The starting design is a helical minibinder of 87 residues, and its target is a HEPN AbiU2-like domain-containing protein from Sphingobacteriales bacterium 44-61.

Target sequence, possibly one domain of the protein: MKPANQEEKMLYARMGEAICKIQVLEQALSHCLTVKLNPDVDERDANVFLSRQQSLTFGMVVKLAAKEGAYSDKIQKALEELLAERNWLVHHAMLDSQQGNSIVVTEPILQRIKSIASKAEKFQLILEWDLVEFAQSKGRNISKMIEVLKREKGEKSVEFQWLFS

Starting design: VSEEKREAFDKFLDDLKKAAKENIKEAKEKVGKSKEGKEKVRKKINFLYDVLSFVDILKELNASGDGEVADILARKLRVALLFEILV

Co-folded model of the target and the binder:
Amino acid sequence: MKPANQEEKMLYARMGEAICKIQVLEQALSHCLTVKLNPDVDERDANVFLSRQQSLTFGMVVKLAAKEGAYSDKIQKALEELLAERNWLVHHAMLDSQQGNSIVVTEPILQRIKSIASKAEKFQLILEWDLVEFAQSKGRNISKMIEVLKREKGEKSVEFQWLFS
Amino acid sequence: VSEEKREAFDKFLDDLKKAAKENIKEAKEKVGKSKEGKEKVRKKINFLYDVLSFVDILKELNASGDGEVADILARKLRVALLFEILV
Repeated sequence: MKPANQEEKMLYARMGEAICKIQVLEQALSHCLTVKLNPDVDERDANVFLSRQQSLTFGMVVKLAAKEGAYSDKIQKALEELLAERNWLVHHAMLDSQQGNSIVVTEPILQRIKSIASKAEKFQLILEWDLVEFAQSKGRNISKMIEVLKREKGEKSVEFQWLFS
Repeated sequence: VSEEKREAFDKFLDDLKKAAKENIKEAKEKVGKSKEGKEKVRKKINFLYDVLSFVDILKELNASGDGEVADILARKLRVALLFEILV
């Protein structure tokens, strides 16, 4: 099959990367939310809750997080903004790249897709760190995982400042 | 993928493996007193051994030039590891 030219192949690759990173973030949100909403539930009940969360759309899970007040206002607002970007990626990015019968990939569209991928990756780390802080507030010993997250946070320069710019 | 990025990712995978190994040790030392607690610890240890095996697969992917796929999978694994440690 040879319908895709090089511009189309680049668009597909960038969209694929962003979609994959969003899906990992969606799983991360479901896992983190399950722990935060079920801090004293045994593994059996937590897995049932997690299974239900994984059947929901990203939008539904973000709404559940808001309803339960699981996150700070700043984190919740950033989740809702990223949800809007994910919806654009899934529903509109290809349409916005169409000019007549061909795909024309503009620099703004490419940068938006790359930004979504970057934000999804960085926001996953923010959710994981939030979960670590939650676990510490409940007296859980997770020192080994803190080392893993600290190394990546330093390497990626992941901070809350992108949430407030 | 640059050599520097491949080496940094390999270090990240080593850290995941180290975290899993240390949590196996802790889980074995903190054997639950109830039947339910013992079964929960056993399942956690089994998952942690699976993490070690999966990390080895990811290191192989990184070495063969599939580091971007391995990175995505490693980030999924990290979340699952964190969840299992806490649950």

The binder's third helix makes most of the contact. Its V79, L82, F83 and L86 rest on target helices around H31, V35 and L131, while its R75 and R78 pair with target glutamates. The first helix lies alongside the target's K144, V148 and R151. All structures and binding outcomes here are computed, not measured.

## Design 1: positions 19, 79 and 84

Is the binder improved by A19→V/V79→T/E84→R? It appears so: predicted binding is better.

V19 settles against the target's K144 and M145, which alanine only grazed. T79, similar in size to valine, stays against the target's A28 and H31 and adds hydrogen bonds to Q124 and E128. R84 turns a like-charge encounter with the target's E43 into a salt bridge and hydrogen-bonds to N47. Any of these could explain the gain, and all are carried forward.

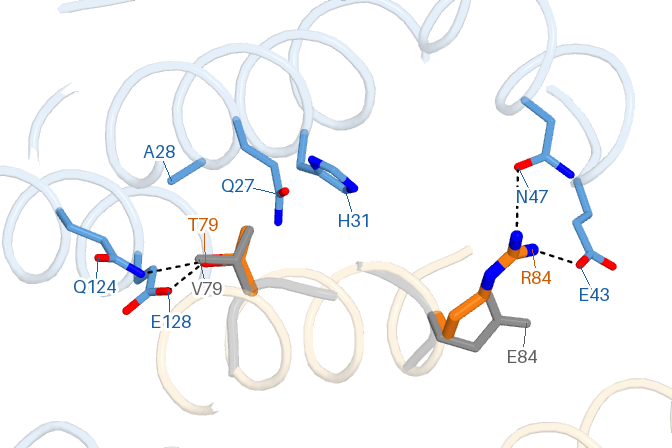
V79→T and E84→R near the target's H31, E43, N47, Q124 and E128, with old side chains gray, new ones orange and target residues blue. Throughout, dashed lines are the polar contacts of just the one model drawn; the discussion ignores those that don't recur across predictions.

## Design 2: positions 79 and 86

Should we expect T79→I/L86→Q to leave binding intact or change it? Change it, and much for the worse.

The binder can no longer be placed reliably. Isoleucine cannot make T79's side-chain hydrogen bonds, and glutamine puts a polar group where L86 met the target's nonpolar L131 and A135. Either could be responsible, and neither is kept.

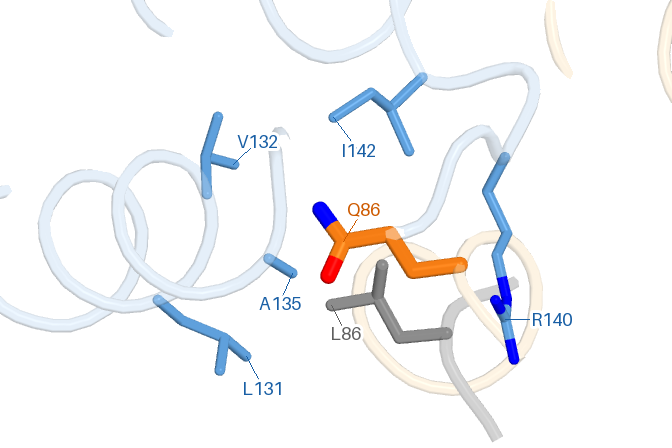
L86→Q, laid onto the earlier design's pose, near the target's L131, A135 and R140.

## Design 3: position 83

Does F83→Y help, hurt or make no difference? It helps predicted binding.

The ring keeps its place against the target's H31, T34, V35 and L50, while the new hydroxyl allows hydrogen bonds to N47 and the backbone of A46. Tyrosine seems to suit a largely nonpolar patch with polar partners at its edge. Y83 joins the best design so far.

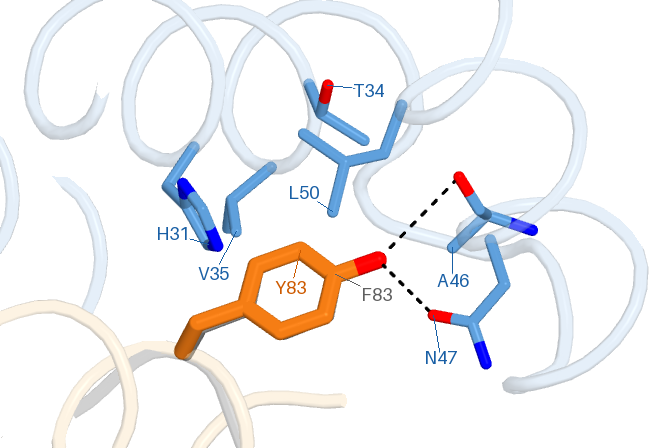
F83→Y among the target's H31, T34, V35, A46, N47 and L50.

## Design 4: positions 75, 82 and 83

Would R75→Q/L82→V/Y83→A be a step backward? Yes, predicted binding worsens sharply.

No dependable binding arrangement emerges. Glutamine lacks the charge that paired R75 with the target's E121, valine has less reach than L82 toward L131, V132 and M145, and alanine removes Y83's ring. Their separate costs are unknown from this design, which is dropped.

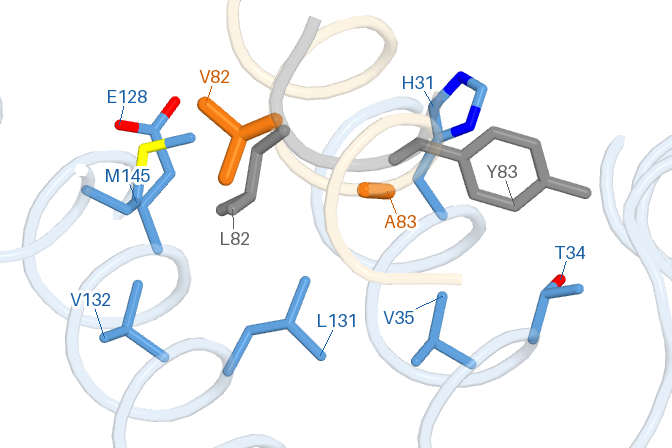
Y83→A and L82→V near the target's H31, V35, L131, V132 and M145.

## Design 5: position 12

Is the F12→W variant a stronger or weaker binder than the best design so far? Weaker, by prediction.

Phenylalanine lay against the target's V148. Tryptophan instead hydrogen-bonds to that residue's backbone and leans on R151, while the binder's L16 and R78 now meet V148. The larger ring may fit less well, although the contacts do not clearly explain the loss. F12 stays.

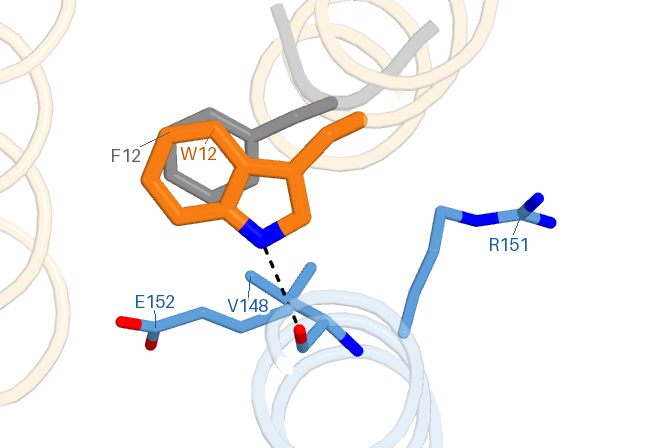
F12→W beside the target's V148, R151 and E152.

## Design 6: positions 43 and 48

Does K43→R/L48→F improve the binder? The prediction says it does.

The binder's K43 had no lasting partner. Arginine forms a salt bridge with the target's E43, as the binder's R84 loses its own, and lies against the target's R44 despite their shared charge. Position 48 makes no persistent contact before or after. Arginine is the more visible explanation, but an indirect effect of F48 cannot be excluded. Both are carried forward.

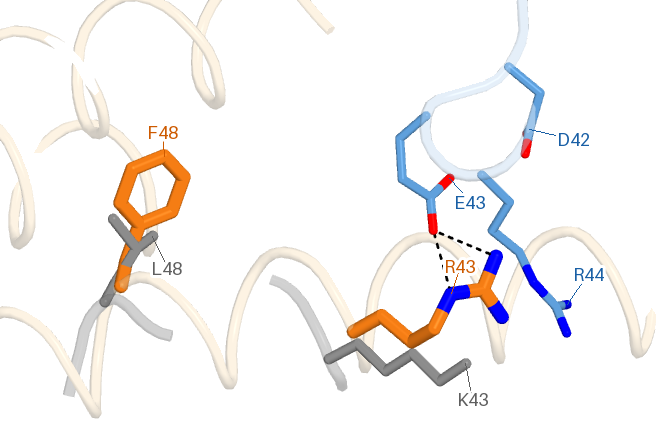
K43→R and L48→F, with the target's D42, E43 and R44.

## Design 7: position 80

Is A80→K expected to change binding? No, it leaves it about intact.

Lysine reaches the target's H31, where alanine had no regular contact, while the binder's R43 stops resting on the target's R44. The extra reach brings no evident net benefit, so A80 stays.

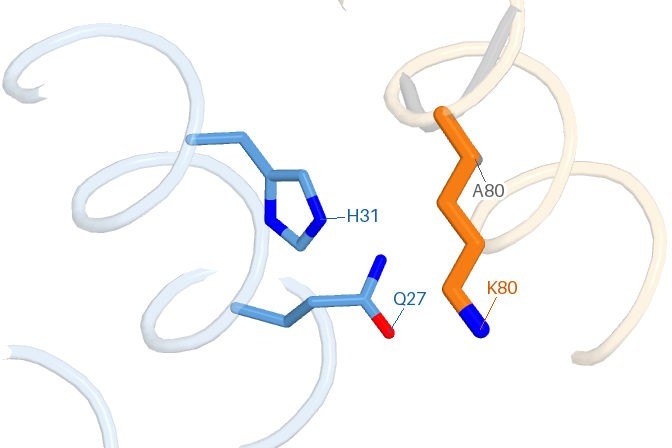
A80→K near the target's Q27 and H31.

## Design 8: position 11

How does K11→R rate: helpful, harmful or neutral? Neutral for predicted binding.

Lysine sat near the target's positively charged R151. Arginine keeps the charge but only brushes the target's E155, apparently too lightly to matter. The replacement is not kept.

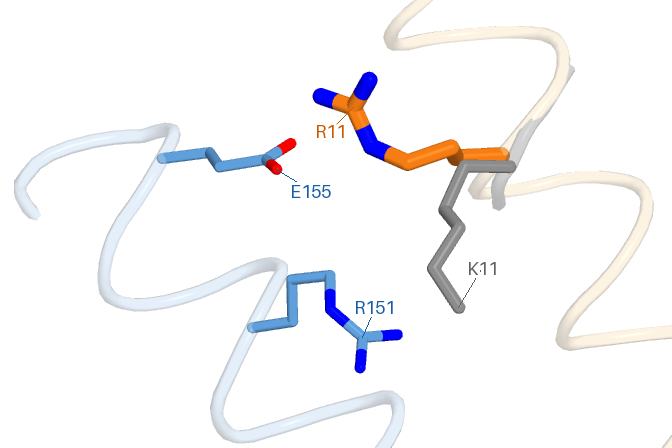
K11→R near the target's R151 and E155.

## Design 9: position 81

Would L81→I set the binder back? No, in the model it is more like standing still.

Leucine has no consistent target contact in the best design so far, and isoleucine only skims the target's M145. The binder's R84 regains its salt bridge with the target's E43, without a clear payoff. L81 remains.

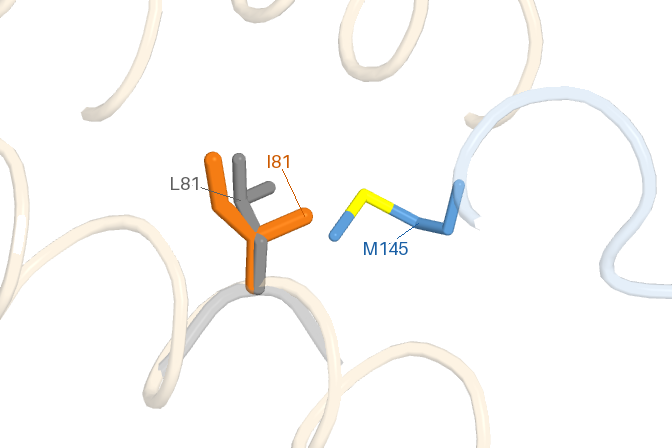
L81→I beside the target's M145.

## Design 10: position 54

Does F54→E make a stronger or weaker binder? Neither: its predicted binding is about on par.

Neither side chain at this second-helix position engages the target, which may be why so drastic a chemical change is tolerated. The design is set aside.

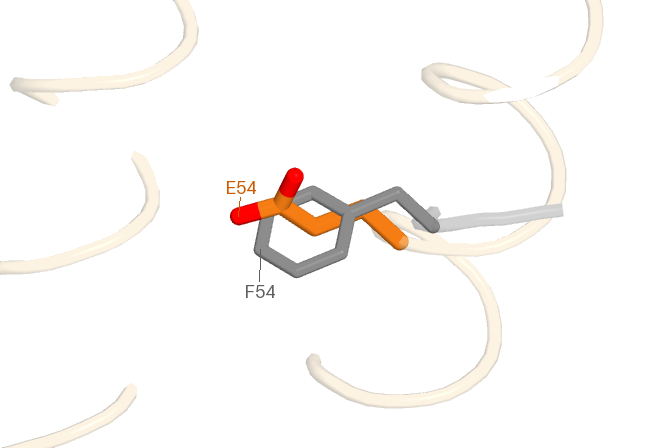
F54→E, with no target residue close enough to draw.

## Design 11: positions 16, 40 and 86

Is the binder improved by L16→T/K40→R/L86→F? It appears not; predicted binding worsens.

T16 gives up a faint touch on the target's V148, and R40 preserves the salt bridge with D42. F86 newly reaches the target's P39 and F134 but leaves L131, and the binder's L82 loses hold of the target's L131 and V132. The bulky ring may disturb its neighbour's fit, though it is not tested alone. None is kept.

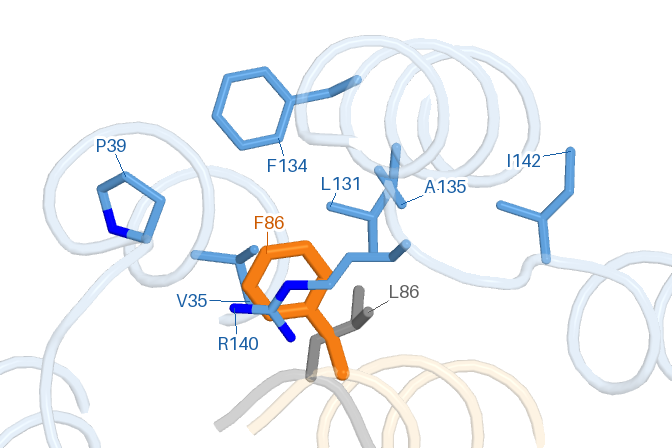
L86→F among the target's V35, P39, L131, F134 and A135.

## Design 12: positions 49, 76 and 81

Should we expect Y49→K/K76→E/L81→I to alter binding? No, it stays much the same.

Position 49 remains out of regular contact, and I81 again grazes the target's M145. E76 still lies against the target's V24 but loses Q27. Tolerating this charge reversal suggests that lysine's charge is not essential there. The best design so far stands.

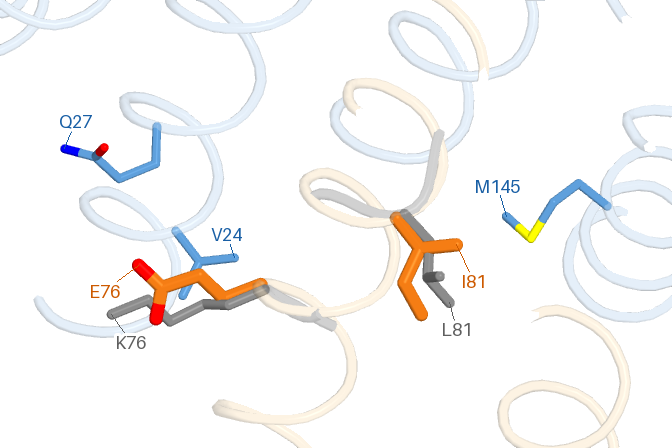
K76→E and L81→I near the target's V24, Q27 and M145.

## Design 13: position 83

Does Y83→A help, hurt or leave things level? It hurts predicted binding badly.

Alanine touches only the target's H31, giving up T34, V35 and L50 along with the hydrogen bonds to A46 and N47. An unfilled patch is the likely cause. This replacement alone is enough for a large loss, so design 4 cannot establish the importance of R75 or L82. Y83 stays.

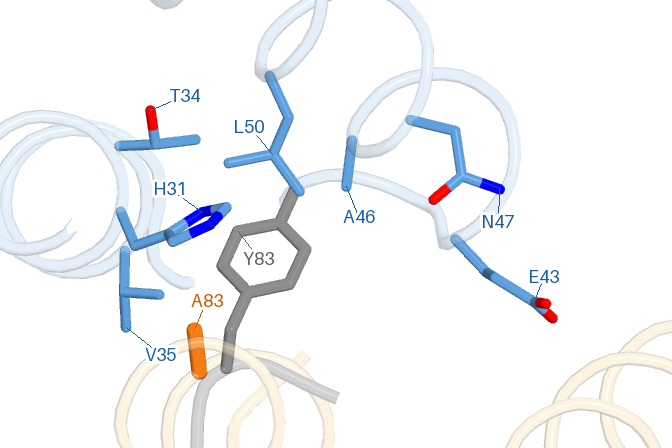
Y83→A facing the target's H31, T34, V35, A46, N47 and L50.

## Design 14: positions 21 and 49

Would K21→E/Y49→K be a step backward? No, predicted binding holds about steady.

Neither position has a lasting target partner before or after, so the new charges probably have little to act on. Neither is carried forward.

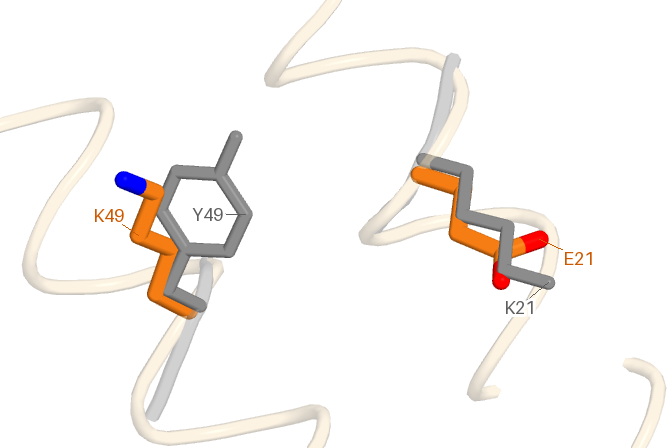
K21→E and Y49→K, with no target residue near enough to show.

## Design 15: position 83

Is the Y83→E variant stronger or weaker than the best design so far? Far weaker, according to the prediction.

The model finds no convincing placement. Glutamate can accept hydrogen bonds, but it lacks the ring and would bring a charge toward the target's V35 and L50. As with alanine, nonpolar bulk seems to be missing. Tyrosine is retained.

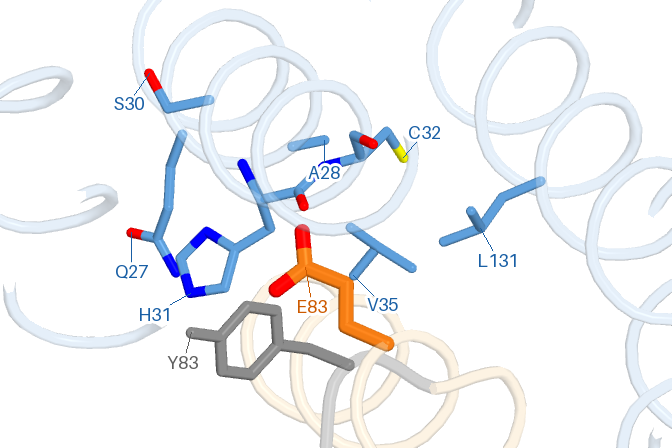
Y83→E, laid onto the earlier design's pose, near the target's A28, H31, V35 and L131.

## Design 16: positions 19, 75 and 83

Does V19→A/R75→Y/Y83→H improve the binder? It appears not; predicted binding falls steeply.

The binder's position becomes uncertain. Alanine shortens the side chain that met the target's K144 and M145, and tyrosine cannot replace R75's salt bridge with E152. Histidine offers a smaller, more polar ring than Y83, which may cover its patch poorly. The causes cannot be separated, and all are discarded.

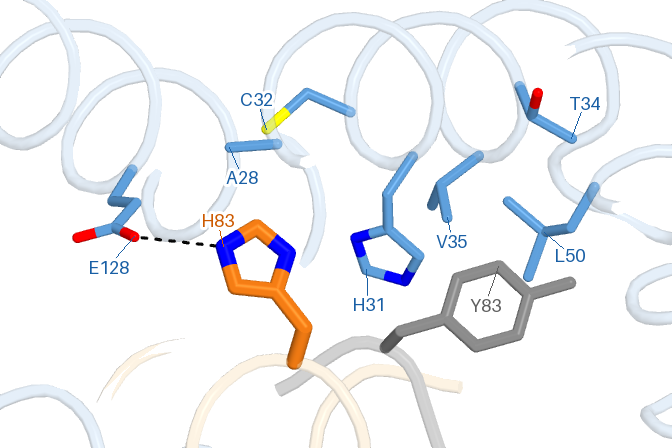
Y83→H near the target's H31, T34, V35 and L50.

## Design 17: positions 11 and 23

Is K11→R/N23→D expected to change binding or leave it intact? Leave it essentially intact.

R11 is no longer close to the target's R151 as lysine was, but finds no steady partner. Position 23 has none in either form. Both seem peripheral, and neither replacement is kept.

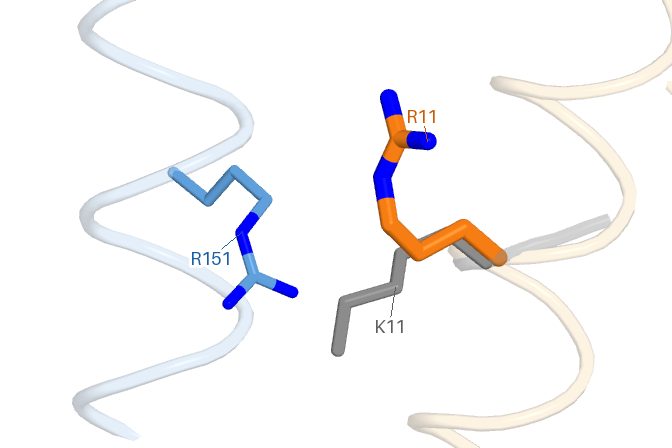
K11→R near the target's R151.

## What the target wants

The best overall is design 6, carrying A19→V/K43→R/L48→F/V79→T/F83→Y/E84→R. Its predicted binding is far better than the start's, and its interface is modelled with confidence.

Final design: VSEEKREAFDKFLDDLKKVAKENIKEAKEKVGKSKEGKEKVRRKINFFYDVLSFVDILKELNASGDGEVADILARKLRTALLYRILV

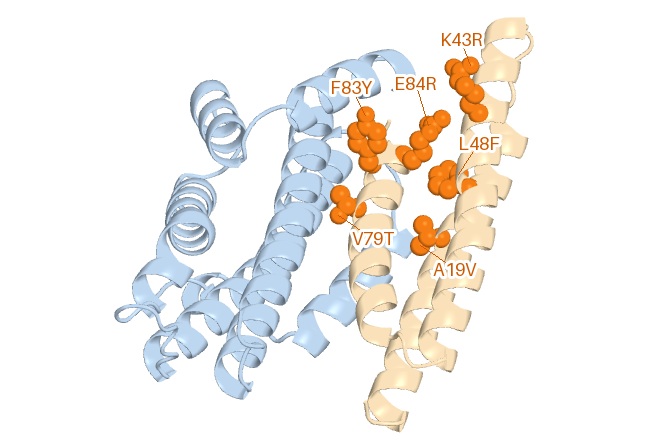
The whole final complex, with the target pale blue, the binder pale orange and side chains that differ from the start as orange spheres.

The predictions favor a binder anchored by its third helix. The clearest preference is a large aromatic side chain at position 83, best of all tyrosine among those tried, covering the target's H31, T34, V35 and L50 and hydrogen-bonding to A46 and N47. On the first helix, phenylalanine is preferred at 12, against the target's V148.

Other preferences rest on contacts or combined replacements and are less certain. Leucines at 82 and 86 suit the nonpolar surface around the target's L131, a small hydroxyl-bearing threonine at 79 suits Q124 and E128, and valine at 19 meets M145. Positive side chains at 75 and 78 complement the target's E128 and E152, as those at 40, 43 and 84 do around its D42 and E43.

The predictions argue against alanine or glutamate at 83 and tryptophan at 12, and more tentatively against glutamine or phenylalanine at 86. The replacements tried at binder positions 11, 21, 23, 49, 54, 76, 80 and 81 make little predicted difference.